# Editing a minibinder against a Nocardia WXG100 protein

Our target is the WXG100 family type VII secretion target from *Nocardia huaxiensis*, or possibly one domain of it.

Target sequence: MDLATVGKWNDTHLGSYVELLRARRRSLTEVLKTVKTKSELTGWTGAAGDSGRQRFTTLINSLTSDIAILDEVTRRWGDYPTQLAQIKKDHKDLLEFLSGHGATIDDSGQVAEPAPSNVNVDEIEQQAKAIILLADDIDNNAAATMRIVAEGTLI

Starting minibinder: HNEEKEARKFNRKRDKKLYDAFREWKALSEAAKKKGDEKKSKILNDVAQALLKSADISEEKLEKIEEAEKKD

Computed backbone of the complex, before any changes:
């Protein structure tokens, strides 16, 4: 991860994935309601009906499990777009400060030398490294969370 | 980015599961129809169509996200 990547990282894209998860949860909730309603209709009684009821029960359990997965993932992911937006604001503020003082910073977070005497290079470089590390942490932690939760419950 | 990659993988895996479930329940509906049980066939098809609708909604939204990513 570097400053150029952070600046181009689209928090709207991350927010769109969160909204996709929420839309899927709503959609699966509607499917579950339909399946439960249809499972209660006439024709699922007796020995022949036992196989049909088992298929409905299996589908109901699978949908319920997937909704629980989506709830957990959405809970964990819900704040990442906000955190990324703050990181991008901090990055923008850093670049505006440097530009206003006639200084520049490379993609790795190093201030170009010679730097203006009224710019604290060590402080600026620490802020840039913090931005890079936080963005990288969001990317890796969000991905790890998705893998762990998805592997824990499968249809 | 790693998080977006895993989110795409997760959503496509769920879409595949929904499409697979749709095919299974559609086959059950057709089997009931072949046996002349139109009431059971309709009930099973209603389930299949609900599963398919859920998969299609996700696919549309995912395509919009991927198109936006290609601009970056």

Every structure and binding outcome here is a computed prediction, and none comes from an experiment.

## 1. Lys39Leu/Leu44Arg/Leu51Lys

We begin on the binder's second helix with Lys39Leu/Leu44Arg/Leu51Lys, and computed binding drops sharply. Lys39 has no lasting partner, but Leu44 lies against target Trp44 and Phe56, and Leu51 against target Val31 and Leu59. The edited binder cannot be placed reliably. Putting charges against those oily surfaces is the likely cause, though no edit is tested alone. The starting design remains our template, the best so far, on which we build.

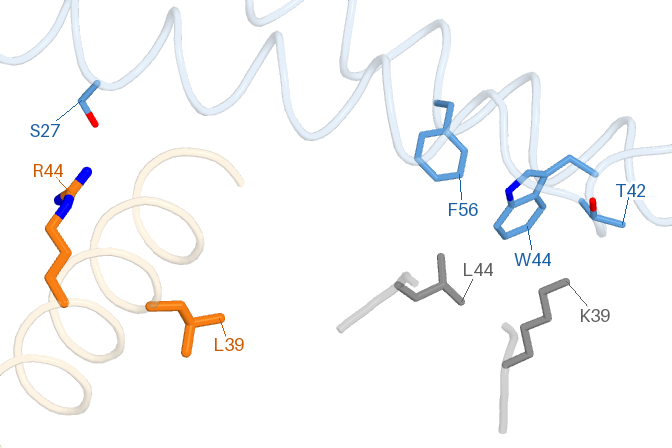
Leu44Arg and Lys39Leu laid onto the template's pose, with old side chains gray, new ones orange, and target Ser27, Thr42, Trp44 and Phe56 blue. Dashes in these pictures mark polar contacts in a single prediction; the text follows the consensus of the predictions, so the two can differ.

## 2. Lys40Glu

Next we reverse a charge with Lys40Glu, and the design ranks about the same. Both side chains touch target Trp44, and glutamate adds a hydrogen bond to it. Farther away, binder Lys61 and Leu62 lose touch with target Leu20. An extra hydrogen bond need not mean progress, and we keep the template.

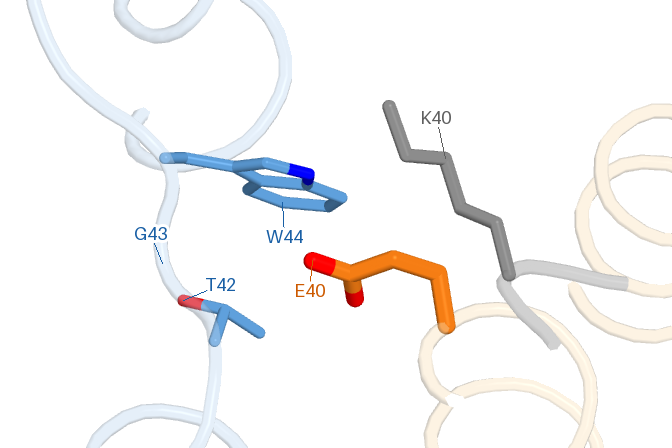
Lys40Glu beside target Thr42, Gly43 and Trp44.

## 3. Phe10Arg/Asn11Phe

On the first helix, Phe10Arg/Asn11Phe gives a better predicted binder. Arginine at position 10 gives up target Leu21 and Leu70, picks up Val149, and sits near the like charge of target Arg147. Position 11 trades hydrogen bonding with target Arg24 for a ring among target Tyr17, Leu20, Leu21 and Met146. That hydrophobic packing plausibly drives the gain, but the edits come together, and both enter the template.

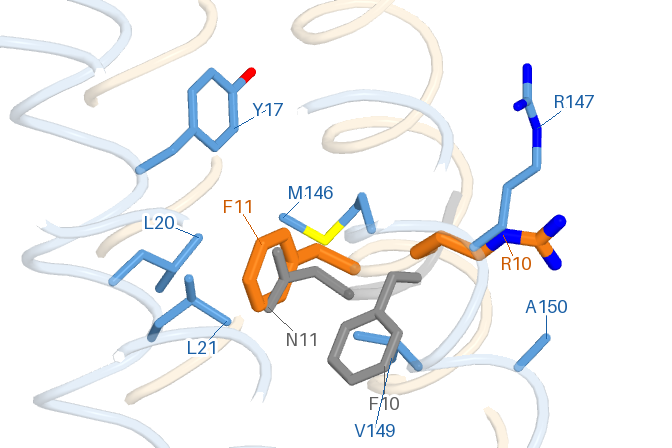
Phe10Arg/Asn11Phe with target Tyr17, Leu20, Leu21, Met146 and Arg147.

## 4. Glu24Leu/Leu28Thr/Asp46Asn

With Glu24Leu/Leu28Thr/Asp46Asn, the modelled interface deteriorates badly. In the template, Glu24 forms a salt bridge with target Arg55, Leu28 leans on that same arginine, and Asp46 pairs with target Lys38. Afterwards we have no trustworthy pose to inspect. Removing acidic partners from both helices may be the problem, although the threonine could contribute. We discard all three edits.

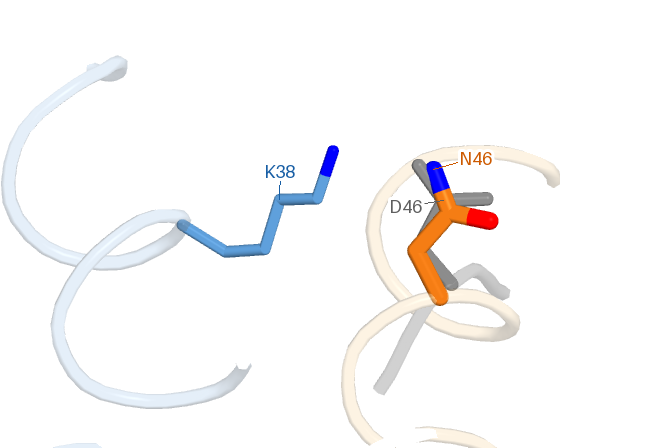
Asp46Asn laid onto the template's pose beside target Lys38.

## 5. Glu4Gln/Arg10Phe/Ser58Ile

Now take Glu4Gln/Arg10Phe/Ser58Ile: computed binding goes up. Gln4 settles against target Tyr17, which glutamate only grazes. The restored Phe10 regains target Leu70 and removes a positive charge near target Arg147. Ile58 exchanges serine's hydrogen bond to target Arg24 for packing across Leu20, Ala23 and Arg24. Better coverage of nonpolar surface is a reasonable reading, though we cannot divide the credit. This becomes the template.

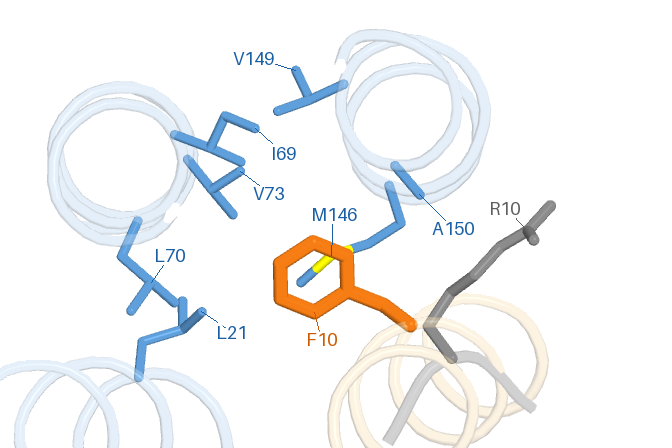
Arg10Phe among target Leu21, Leu70, Met146 and Ala150.

## 6. Glu3Gln/Lys61Phe

Glu3Gln/Lys61Phe leaves predicted binding essentially unchanged. Glutamine removes a negative charge beside target Asp139, but loses the hydrogen bond to target Trp9. Phe61 covers target Leu20 and Ala23, as lysine does, and adds Glu19. Elsewhere, salt bridges to target Asp66 and Arg24 disappear. Gains and losses may cancel, and the template stands.

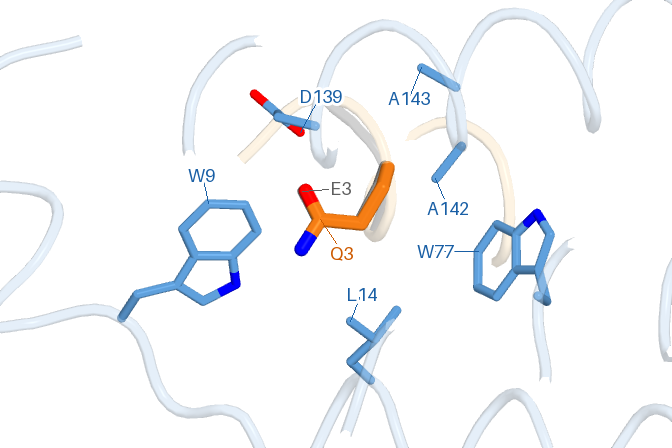
Glu3Gln with target Trp9, Trp77, Asp139 and Ala142.

## 7. Ala7Val

What about Ala7Val? It is expected to hurt. Alanine nestles against target Tyr17 and Trp77, and valine reaches target Met146 as well. But look at the neighbours: binder Phe11 loses target Tyr17, and binder Glu3 loses target Leu14. The branched side chain seems to disturb the surrounding fit, so we keep alanine.

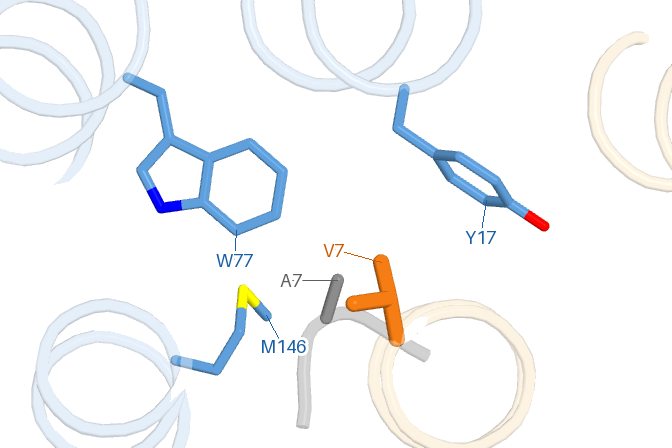
Ala7Val among target Tyr17, Trp77 and Met146.

## 8. Arg14Glu

Another charge reversal, Arg14Glu, ranks level with the template. Arginine forms a salt bridge with target Asp66. Glutamate sits near that acid too, but pairs with target Arg24 and hydrogen bonds to target Thr153, while binder Asp15 loses its own bridge to Arg24. With both charges on offer here, the target apparently accommodates either residue. Arg14 stays.

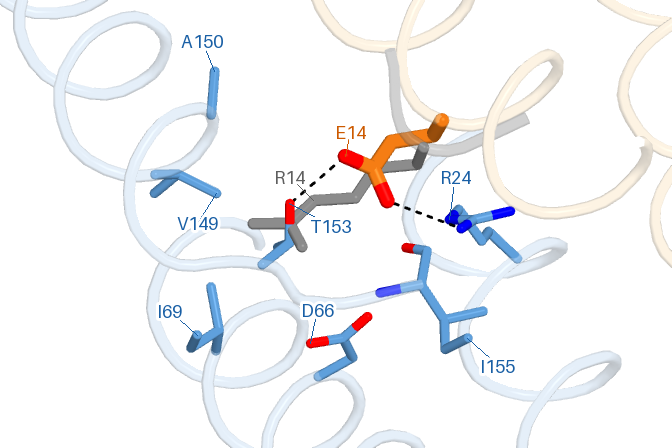
Arg14Glu with target Arg24, Asp66 and Thr153.

## 9. Arg8Lys/Ile65Val

Arg8Lys/Ile65Val makes little difference to computed binding. Position 8 still rests on target Tyr17, and position 65 still meets target Ser16, Tyr17 and Leu20. Each edit preserves both chemical character and partners, which probably explains the tie. Neither is carried forward.

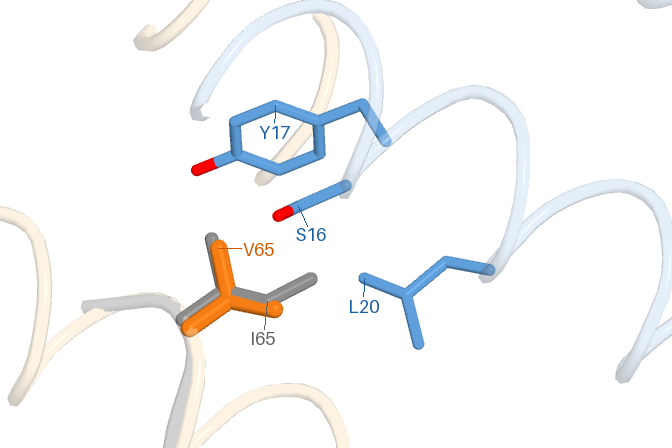
Ile65Val against target Ser16, Tyr17 and Leu20.

## 10. Glu3Ser

We return to position 3 with Glu3Ser, and the modelled interface improves. Glutamate holds a negative charge near target Asp139, whereas serine offers that acid a side-chain hydrogen bond and still touches target Trp77. Serine lets go of target Trp9, Leu14 and Ala142, but binder Gln4 takes over the hydrogen bond to Trp9.

Remember that glutamine, alongside Lys61Phe, also removes the charge and brings no gain. So the hydroxyl or the smaller size probably matters beyond neutrality alone. Ser3 joins the template.

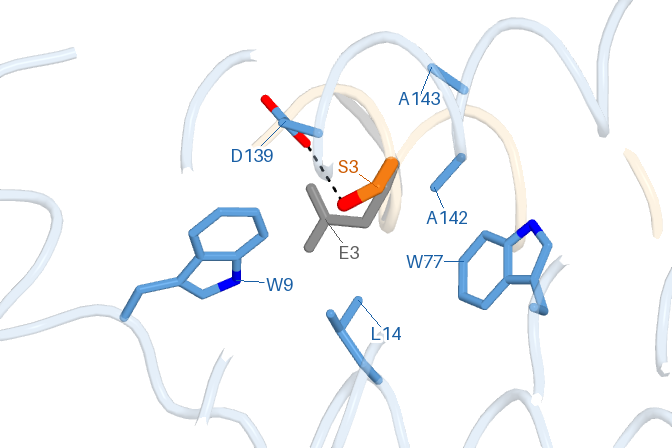
Glu3Ser with target Trp9, Leu14, Trp77 and Asp139.

## 11. Lys13Ile/Asp15Trp/Leu18Trp

After Lys13Ile/Asp15Trp/Leu18Trp, the ranking hardly moves. Position 13 makes little contact either way. Trp15 only brushes target Arg24, forfeiting aspartate's salt bridge. Trp18 keeps target Leu28, leaves Leu154, spreads over Leu59, Ser62 and Leu63, and hydrogen bonds to target Asp66. The wider contact may simply offset the losses, and we keep the template.

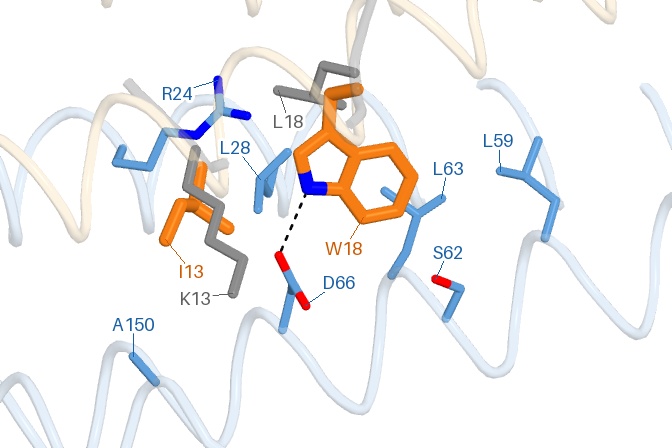
Leu18Trp and Lys13Ile with target Leu28, Leu59, Asp66 and Ala150.

## 12. Lys13Arg

Lys13Arg is expected neither to help nor to hurt. Lysine skims target Ala150 and Glu151, and arginine skims only Ala150. This position appears too peripheral to matter much, so lysine remains.

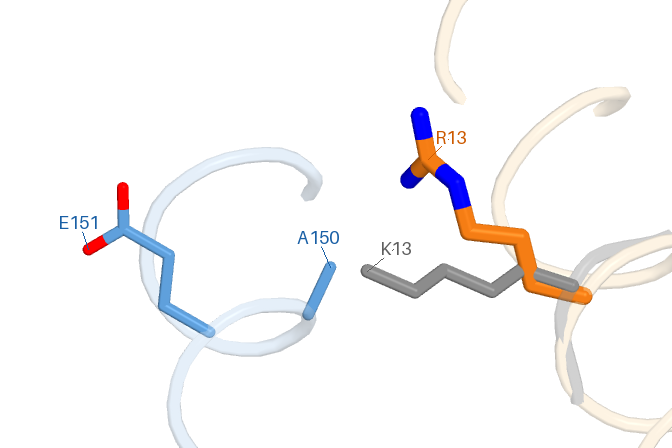
Lys13Arg near target Ala150 and Glu151.

## 13. Val47Gln/Ala50Thr

Back on the second helix, Val47Gln/Ala50Thr yields a comparable predicted binder. Gln47 retains valine's contacts with target Lys38 and Phe56 and adds a hydrogen bond to the backbone of target Val35. Thr50 keeps target Val31 but loses Thr34. Neutral polar residues seem tolerated here, without earning a place in the template.

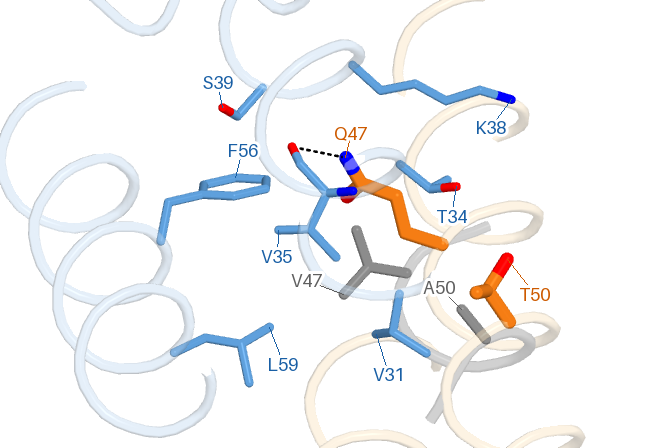
Val47Gln/Ala50Thr with target Val31, Thr34, Val35, Lys38 and Phe56.

## 14. Ile43Phe

With Ile43Phe, computed binding holds steady. Isoleucine already lies against target Lys38 and Leu41, and the ring extends that contact to target Thr42. Either hydrophobic side chain apparently does the job, and we stay with isoleucine.

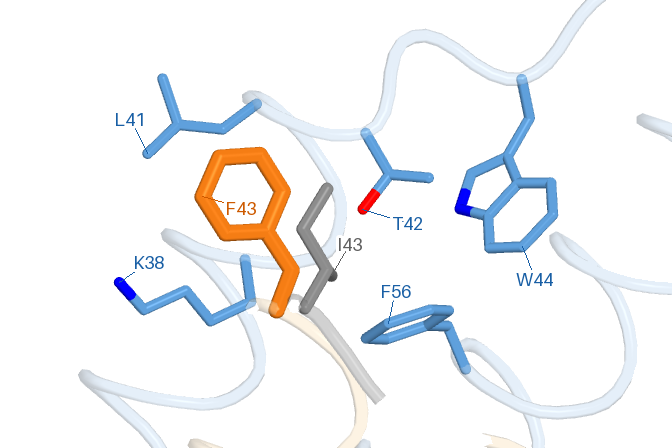
Ile43Phe beside target Lys38, Leu41 and Thr42.

## 15. Ala7Phe

Now we put a ring on the first helix with Ala7Phe, and get a poorer predicted binder. It keeps alanine's partners, target Tyr17, Trp77 and Met146, and adds Leu20 and Leu21. Yet binder Phe11 loses target Tyr17 and picks up target Arg24, just as it does with valine. Both results suggest that bulk here crowds a neighbour. Alanine stays.

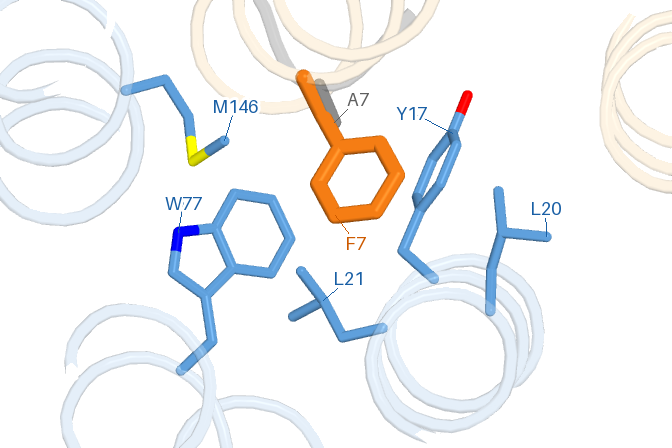
Ala7Phe among target Tyr17, Leu20, Leu21, Trp77 and Met146.

## 16. Trp25Leu/Ala55Glu

Trp25Leu/Ala55Glu comes out roughly even with the template. Leucine holds on to target Arg55 and Phe56 but lacks tryptophan's reach to Leu59. Position 55 goes from grazing target Arg24 to having no regular partner. Binder Ile43 now meets target Phe56, perhaps compensating for the lost ring. We adopt neither edit.

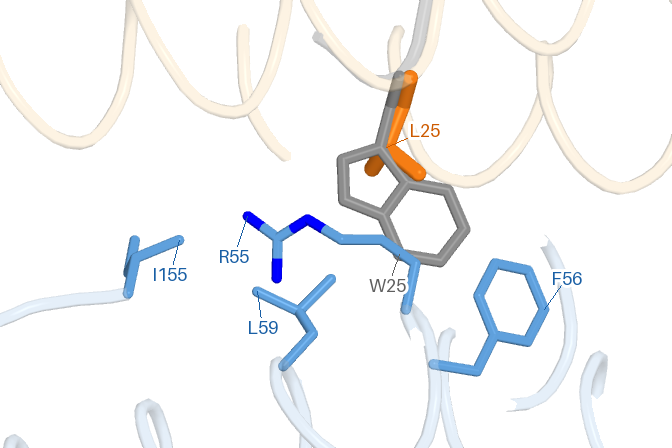
Trp25Leu with target Arg55, Phe56 and Leu59.

## 17. Ser54Gln

Ser54Gln leaves the ranking much as it is. Like serine, glutamine hydrogen bonds to target Ser27, and it adds packing against Ser27 and Val31. Meanwhile binder Leu51 loses target Leu59, possibly cancelling any benefit. The template is unchanged.

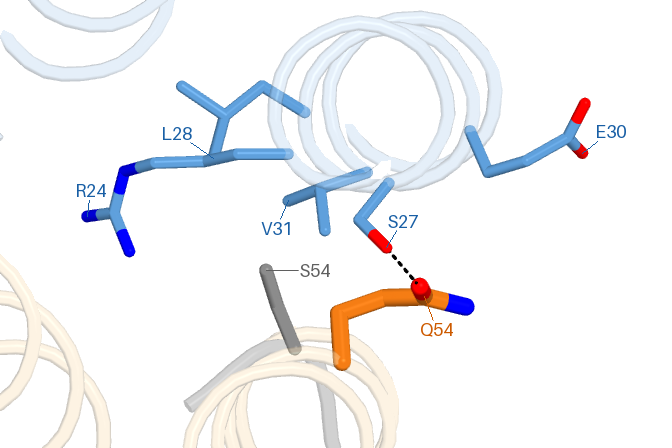
Ser54Gln with target Arg24, Ser27 and Val31.

## What this target wants

Our best overall is design 10, which differs from the start by Glu3Ser/Glu4Gln/Asn11Phe/Ser58Ile. It ranks far better than the starting design, and its interface is predicted with confidence.

Final sequence: HNSQKEARKFFRKRDKKLYDAFREWKALSEAAKKKGDEKKSKILNDVAQALLKSADIIEEKLEKIEEAEKKD

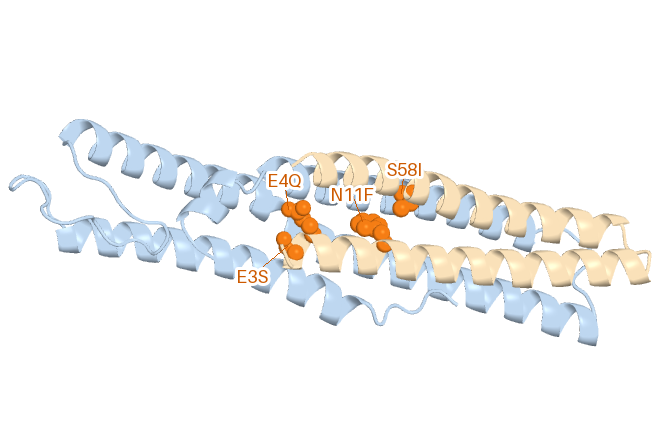
The whole final complex, with the target pale blue, the binder pale orange and side chains that differ from the start as orange spheres.

So what do the predictions favor? Early in the binder's first helix, they favor small residues: serine at position 3 to hydrogen bond with target Asp139, and alanine at 7 against target Tyr17 and Trp77. Nearby, they favor hydrophobic coverage, with Phe10 on target Leu70 and Met146, and Phe11 and Ile58 around target Leu20. The evidence for those residues, as for Gln4, comes only from combined edits.

Farther along, the predictions favor keeping binder Leu44 and Leu51 on the target's nonpolar surface, acids at 24 and 46 opposite target Arg55 and Lys38, and binder Leu28 beside that arginine. These too are judged in groups. Binder positions 13, 14, 40, 43 and 54 each accept the single edit tried with little predicted effect.

What to avoid, on these predictions, is enlarging Ala7, putting charges in place of Leu44 and Leu51, and stripping away the partners of target Arg55 and Lys38 together.